User: I have a 64-residue minibinder modelled against an Asp23/Gls24 family envelope stress response protein from Actinomycetota.
Target sequence: MSDQLVITEPEGTVCVPAATLARIVVRAAERADGARVRRPRRGVDVEVAGGSATVTLRLAARYGTVLPQLAEEVQGHVASALEQMCGVEVRSVDLAIEELV
Starting design: MTPEEIAQFLAALREILESEEEEVKLELGNGTTFTFRRNPDGTVSVERVDSRGWRSMFLKIRVN

The predicted pose of the binder on its target:
Amino acid sequence: MSDQLVITEPEGTVCVPAATLARIVVRAAERADGARVRRPRRGVDVEVAGGSATVTLRLAARYGTVLPQLAEEVQGHVASALEQMCGVEVRSVDLAIEELV
Amino acid sequence: MTPEEIAQFLAALREILESEEEEVKLELGNGTTFTFRRNPDGTVSVERVDSRGWRSMFLKIRVN
């Protein structure tokens, strides 16, 4: 499991700590109305290899939420945030909605 | 998702609940697929895979 994201660019190397990646992902996921990343357990995992990121999320969703639509929104928000803020290619964003609240 | 796609999703969900099949599959025109499975406790689990291969699981969801 990676401790940090290491990005090699033409001008040099950029390192982003794993905790910073996780925070970016959580904030992006929770921008989707009705999504909450599970916190008492690890609800987020970000694995980085070769300039690409694989994200796994465990979420709770609010009652009344259209789950396929929520999943699409969360995946889009997370991928966009990582690409725009960290400049990495997102290989996948996988998620599990484990609870309705 | 479009209203039509939501209707397809809900129809497949009704199918798994009302049939004796243990699994129902739905494929949308955009390449997204859903697999519905009935759990032993009477809840339904749904696996969604989009056209990019990105996975979403809706675990032990109760349907009213």
How does the binder sit?

Reply: First, a caution: every structure and every binding outcome discussed here is computed, not measured in an experiment. In the model, the binder's last strand does most of the work, running beside the target's strand from Ser92 to Ile97. Backbone hydrogen bonds join binder residues Arg55, Met57 and Leu59 to target residues Leu95 and Ile97. At one end, binder Trp54 covers target Gln75, Ala79 and Val90 to Val93. At the other, binder Phe58 fills a greasy patch of target Leu67, Pro68, Ala71 and Ile97, while binder Met1, Phe9, Phe34 and Arg48 rest on Pro68.

User: Take Trp54Glu/Arg55Phe. What happens?

Reply: Trp54 has the broad contact just described, and its side chain hydrogen-bonds to the backbone of target Arg91. Arg55 lies against target Asp94, and its backbone bonds to Gln75, Asp94 and Leu95. The mutant is strongly disfavored by the calculation, so the starting design remains the running best. No reliable placement on the target emerges. Probably the small, charged Glu cannot replace Trp's aromatic surface, though the effect of Phe55 can't be separated.

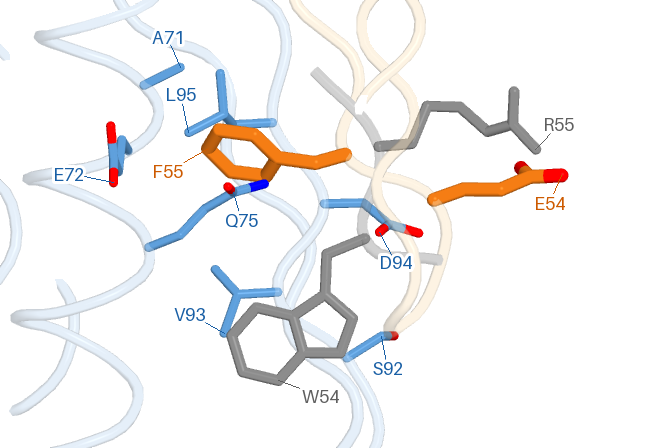
Trp54Glu/Arg55Phe laid onto the earlier pose, with old side chains gray, new ones orange and target residues, including Gln75, Ser92 and Asp94, blue. In every panel, a dashed line is a polar contact in that particular model; the text goes by what most predictions agree on, which may be fewer bonds.

User: And Arg48Lys/Arg55Glu?

Reply: Arg48 sits on target Pro68 and Glu72 and hydrogen-bonds to Gln75; Arg55 is the neighbor of Asp94. This mutant is a far poorer predicted binder, and the running best stands. The model can't settle on a docked position. A likely contributor is Glu55, which would put a negative charge beside negative Asp94, whereas Lys48 at least keeps the positive charge.

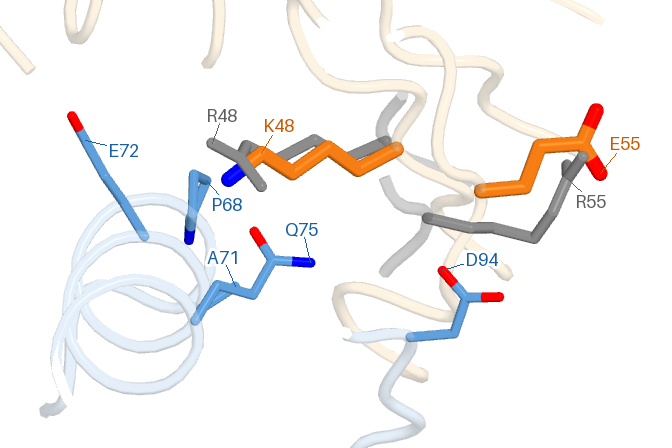
Arg48Lys/Arg55Glu laid onto the earlier pose, near target Glu72, Gln75 and Asp94.

User: What about Ile6Val/Arg48Leu/Asp50Tyr/Leu59Met?

Reply: Besides Arg48, this changes Leu59, which packs against target Glu98 and pairs through its backbone with Ile97. Ile6 and Asp50 only graze Gln69 and Gln75. Predicted binding is much weaker, so none of the four mutations is kept. The binding mode is lost in the model, and the earlier contacts don't show which mutation is to blame.

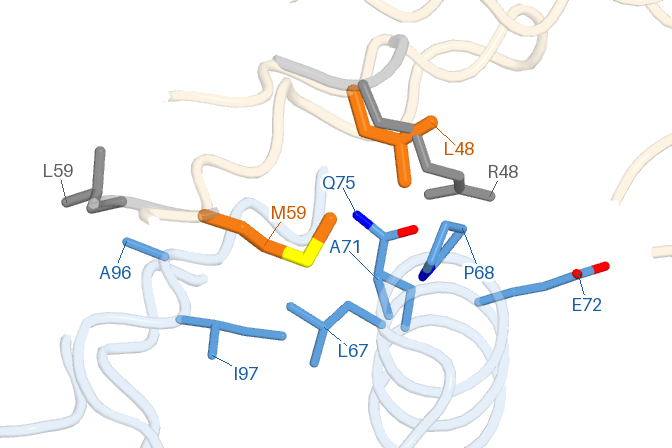
Arg48Leu and Leu59Met laid onto the earlier pose, near target Pro68, Glu72 and Ile97.

User: Try Arg55Thr/Phe58Lys.

Reply: Arg55 borders Asp94, and Phe58 occupies the patch formed by target Leu67, Pro68, Ala71 and Ile97. The calculation heavily disfavors the pair, and the running best is unchanged. No trustworthy complex is predicted. Lys58 would bring a charge into nonpolar surroundings, a plausible reason, but Thr55 came with it.

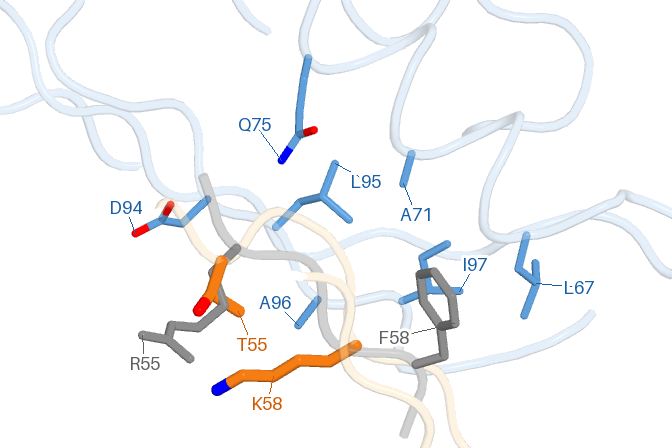
Arg55Thr/Phe58Lys laid onto the earlier pose, near target Leu67, Ala71, Asp94 and Ile97.

User: Does Phe58Val/Leu59Tyr fare differently? It stays nonpolar at 58.

Reply: Phe58 fills that same patch, and Leu59 next to it touches Glu98. The mutant is again a far poorer predicted binder and is dropped. Its placement is too uncertain to read new contacts from. Val is much smaller than Phe and would probably leave the patch underfilled; Tyr59's share is unknown.

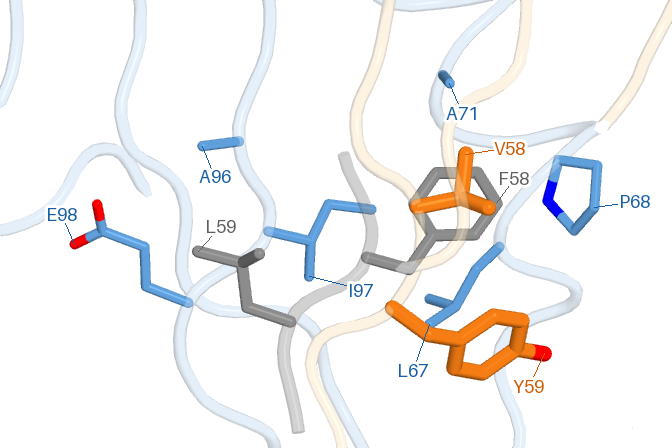
Phe58Val/Leu59Tyr near target Leu67, Pro68, Ile97 and Glu98.

User: Now Ser56Arg/Met57Val, in the middle of the strand.

Reply: Ser56 hydrogen-bonds to target Gln75 and packs on Leu95. Met57 covers Ala96, its backbone paired with Leu95 and Ile97. Predicted binding is far weaker, leaving the running best in place. The modelled interface doesn't hold together. Arg56 may be too large and too charged for a spot where Ser sat against Leu95, though Val57 could also matter.

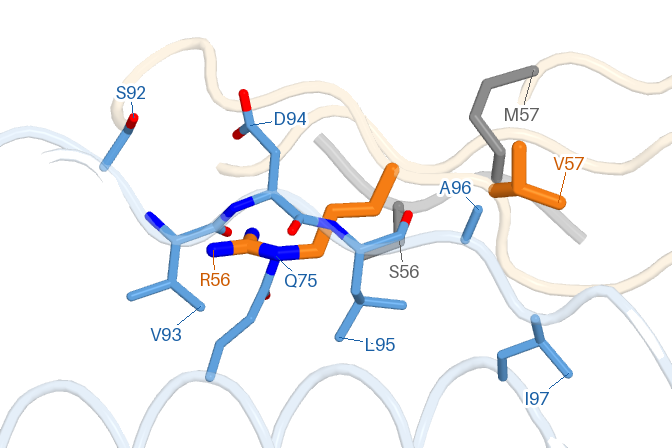
Ser56Arg/Met57Val laid onto the earlier pose, near target Gln75, Leu95 and Ala96.

User: Next, Ile6Asn/Phe9Tyr/Trp54His/Ile61Val.

Reply: Trp54 is the large contact here; Phe9 packs on Pro68, and Ile6 and Ile61 lightly touch Gln69 and Leu67. The calculation strongly disfavors this mutant, so it isn't carried forward. Here the pose survives. His54 reaches only Gln75 and Ser92, plus a side-chain hydrogen bond to the backbone of Val93. Tyr9 stays on Pro68, and Asn6 and Val61 make only glancing contacts. Arg55 gains a salt bridge to Asp94 but loses its backbone bond there, and Met57 leaves Ala96. The smaller ring at 54 probably costs buried surface, though four mutations were made together.

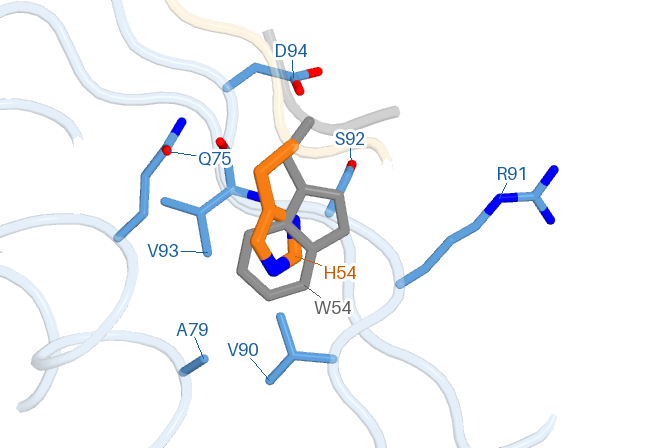
Trp54His near target Gln75, Ala79, Arg91 and Ser92.

User: Arg48Tyr/Arg52Tyr?

Reply: Arg48 rests on Pro68 and Glu72 and bonds to Gln75, a residue Arg52 merely brushes. The double mutant is a much poorer predicted binder; both arginines stay. No dependable pose results, and the contacts don't explain why.

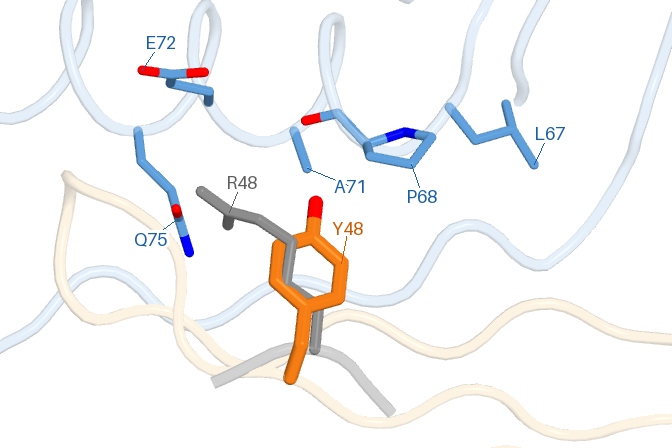
Arg48Tyr laid onto the earlier pose, near target Pro68, Glu72 and Gln75.

User: What about Met57Tyr/Phe58Leu?

Reply: Met57 lies on Ala96, and Phe58 fills the greasy patch. Predicted binding is weaker, though not drastically, and the running best holds. Tyr57 keeps Met's contacts, including both backbone pairings. Leu58 still meets Leu67 and Pro68 but no longer Ala71 or Ile97, and Leu59 loses its backbone pairing with Ile97. Leu's smaller side chain likely fills less of the patch.

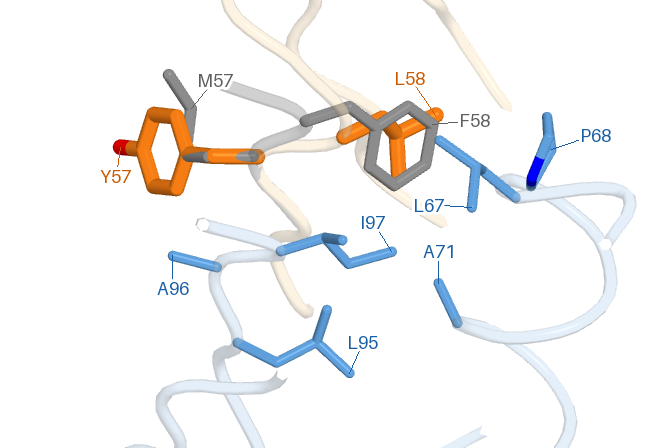
Met57Tyr/Phe58Leu near target Leu67, Ala71, Ala96 and Ile97.

User: And Arg48Met/Ser56Ala?

Reply: Both old side chains hydrogen-bond to Gln75; Arg48 also packs on Pro68 and Glu72, and Ser56 on Leu95. The mutant is favored by the calculation and becomes the running best, with Met48 and Ala56 carried forward. The packing persists although both bonds to Gln75 are gone, and Met1 gains a backbone hydrogen bond to Glu72. Perhaps these nonpolar side chains suit Pro68 and Leu95 better, but the two mutations aren't separated.

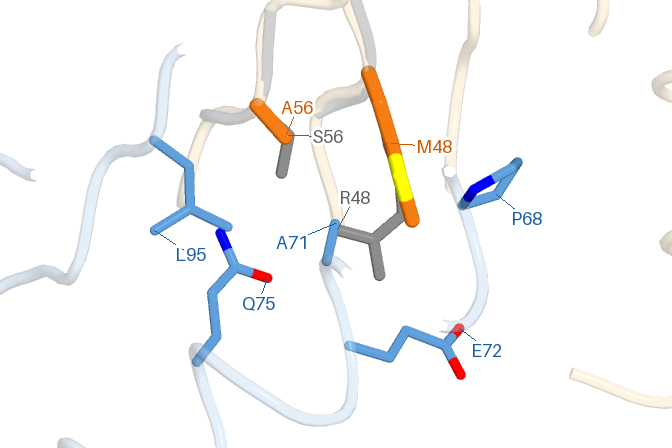
Arg48Met/Ser56Ala near target Pro68, Glu72, Gln75 and Leu95.

User: On that background, Met1Glu/Arg55Glu/Ala56Phe/Leu59Phe?

Reply: Met1 touches Pro68 and Glu72, Arg55 bonds through its backbone to Gln75, Asp94 and Leu95, Ala56 sits on Leu95, and Leu59 on Glu98. This is a far poorer predicted binder, so the running best keeps all four old residues. The model finds no convincing arrangement. The two new Glu residues would face target Glu72 and Asp94, so charge repulsion is a reasonable suspect among four changes.

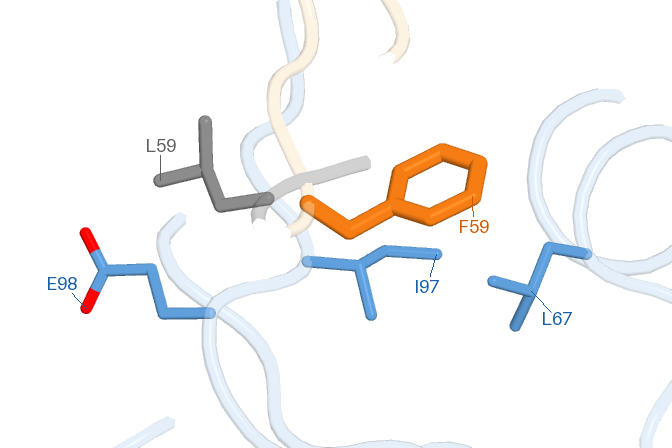
Leu59Phe laid onto the earlier pose, near target Leu67, Ile97 and Glu98.

User: Met1Phe/Met57Leu/Phe58Val/Ile61Arg?

Reply: Met1 lies by Pro68 and Glu72, Met57 on Ala96, Phe58 in its patch, and Ile61 on Leu67. Predicted binding is much weaker, and nothing is kept. The docked position becomes unreliable. Arg61 would set a charge against nonpolar Leu67, which may hurt, but Val58 and the others are confounded with it.

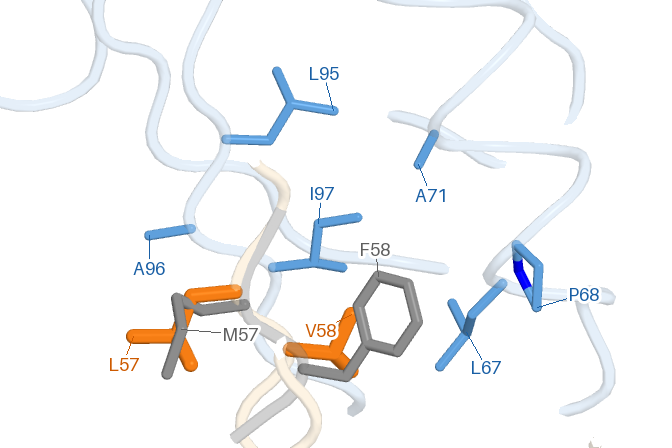
Met57Leu/Phe58Val near target Leu67, Pro68, Ala96 and Ile97.

User: Ala56Pro/Leu59His?

Reply: Ala56 packs on Leu95; Leu59 packs on Glu98 and pairs with Ile97. The calculation strongly disfavors the mutant, and the running best remains. The binder shifts to another pose, where His59 lies on target Ala22 and Pro56 has no lasting contact. Proline generally fits poorly within a strand, a possible cause, though His59 may contribute.

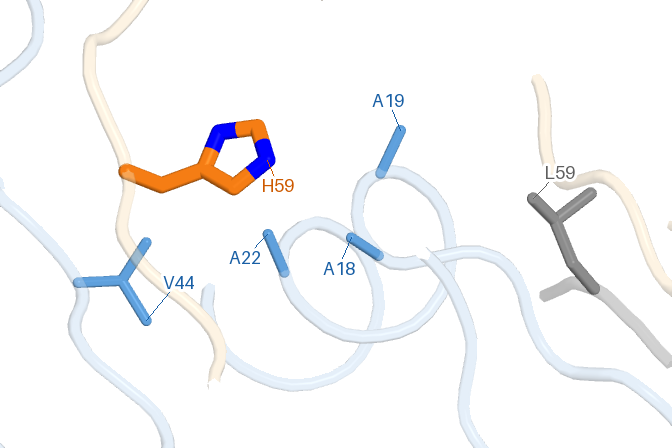
Leu59His in the shifted pose, with the old binder laid onto it, near target Ala18, Ala19, Ala22 and Val44.

User: Phe9Thr/Asp50Asn/Arg55Lys/Phe58Tyr?

Reply: Phe9 rests on Pro68, Asp50 skims Gln75, Arg55 makes its backbone bonds, and Phe58 fills the patch. The mutant is a far poorer predicted binder and is set aside. Lys55 retains those backbone bonds, and Asn50 still skims Gln75. Thr9 loses Pro68, though, and Tyr58 keeps Leu67 and Ile97 but not Pro68 or Ala71. Met1 loses its bond to Glu72, Met48 its packing there, and Met57 its contact with Ala96. Tyr's added polar hydroxyl may suit the greasy patch poorly, but Thr9 could matter as much.

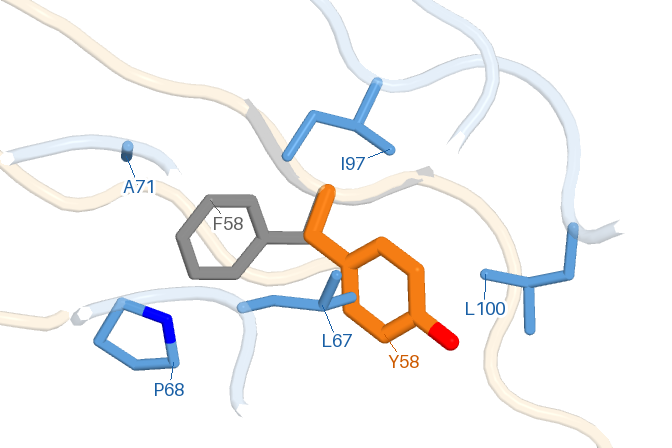
Phe58Tyr near target Leu67, Pro68, Ala71 and Ile97.

User: Val24Ser/Ile61Leu?

Reply: Val24 has no steady contact with the target, while Ile61 packs on Leu67. Predicted binding is stronger, so Ser24 and Leu61 join the running best. Leu61 stays on Leu67 and Ser24 remains clear of the target; these contacts don't explain the gain.

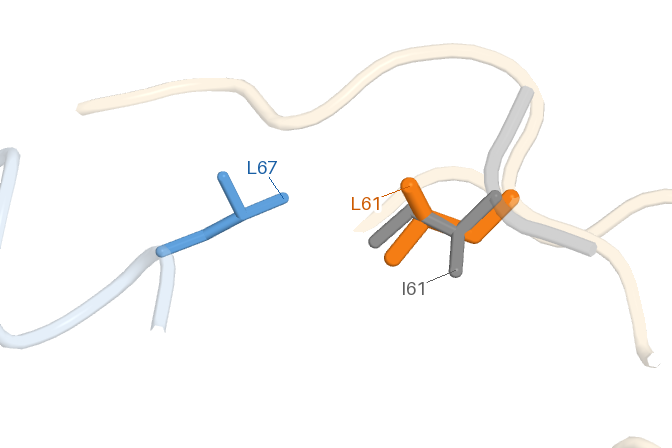
Ile61Leu near target Leu67.

User: Then Phe9Tyr/Leu17Ala/Ser45Asn/Met57Thr?

Reply: Phe9 touches Pro68, and Met57 covers Ala96 while pairing with Leu95 and Ile97; Leu17 and Ser45 have no steady target contact. This mutant is a better predicted binder and replaces the running best, carrying all four mutations. Tyr9 and Thr57 preserve the old contacts, and positions 17 and 45 still touch nothing lasting. The reason for the gain isn't visible at the interface.

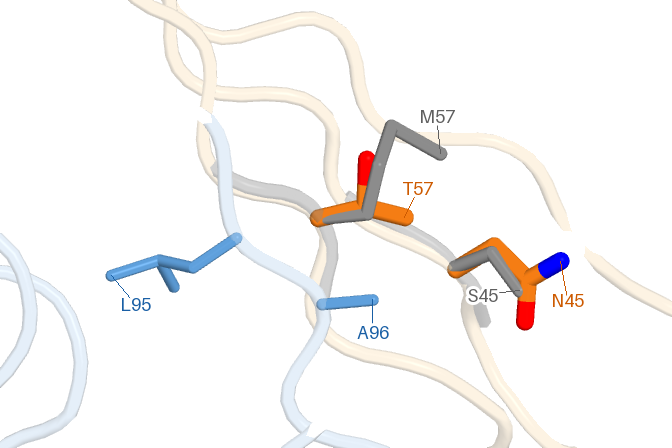
Ser45Asn and Met57Thr, with target Leu95 and Ala96.

User: Which design comes out on top, and what does it teach?

Reply: That last mutant is the overall best, and its predicted binding is far stronger than the starting design's.
Final design: MTPEEIAQYLAALREIAESEEEESKLELGNGTTFTFRRNPDGTVNVEMVDSRGWRATFLKLRVN

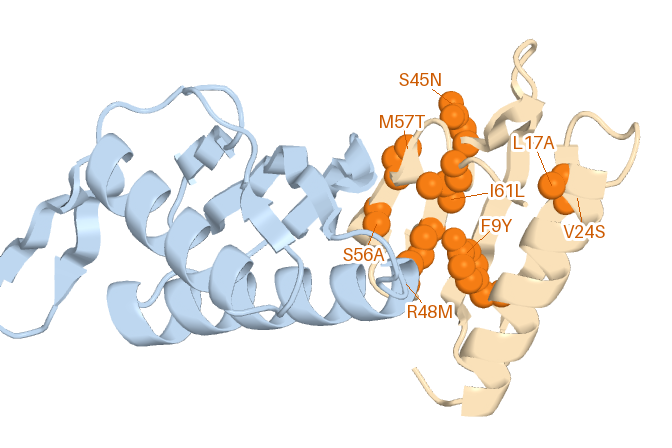
The whole final complex, target pale blue and binder pale orange, with side chains that differ from the start as orange spheres.

The predictions favor a strand paired with target Leu95 and Ile97, anchored by a large aromatic at each end. Keep Trp54 over Gln75 and Val90 to Val93; both mutants that replace it fare far worse. Keep Phe58 in the patch of Leu67, Pro68, Ala71 and Ile97: Lys, Val, Leu and Tyr all appear only in disfavored mutants, though always with other mutations.

Between them, position 56 seems to want something small, such as Ala, against Leu95; Arg, Phe and Pro all appear in losing mutants. Position 57 can carry Thr over Ala96. Arg55 and Leu59 are best left alone, since every mutant changing either is disfavored, and Glu55 beside Asp94 looks especially risky.

Around the edge, Met48 suits Pro68 and Glu72, an aromatic at 9 suits Pro68, and Leu61 suits Leu67. Avoid charges facing the greasy patch and negative charges near Glu72 or Asp94. Because mutations were mostly tested together, these are leanings for single positions, not proofs, and whether any of these designs really binds remains unknown.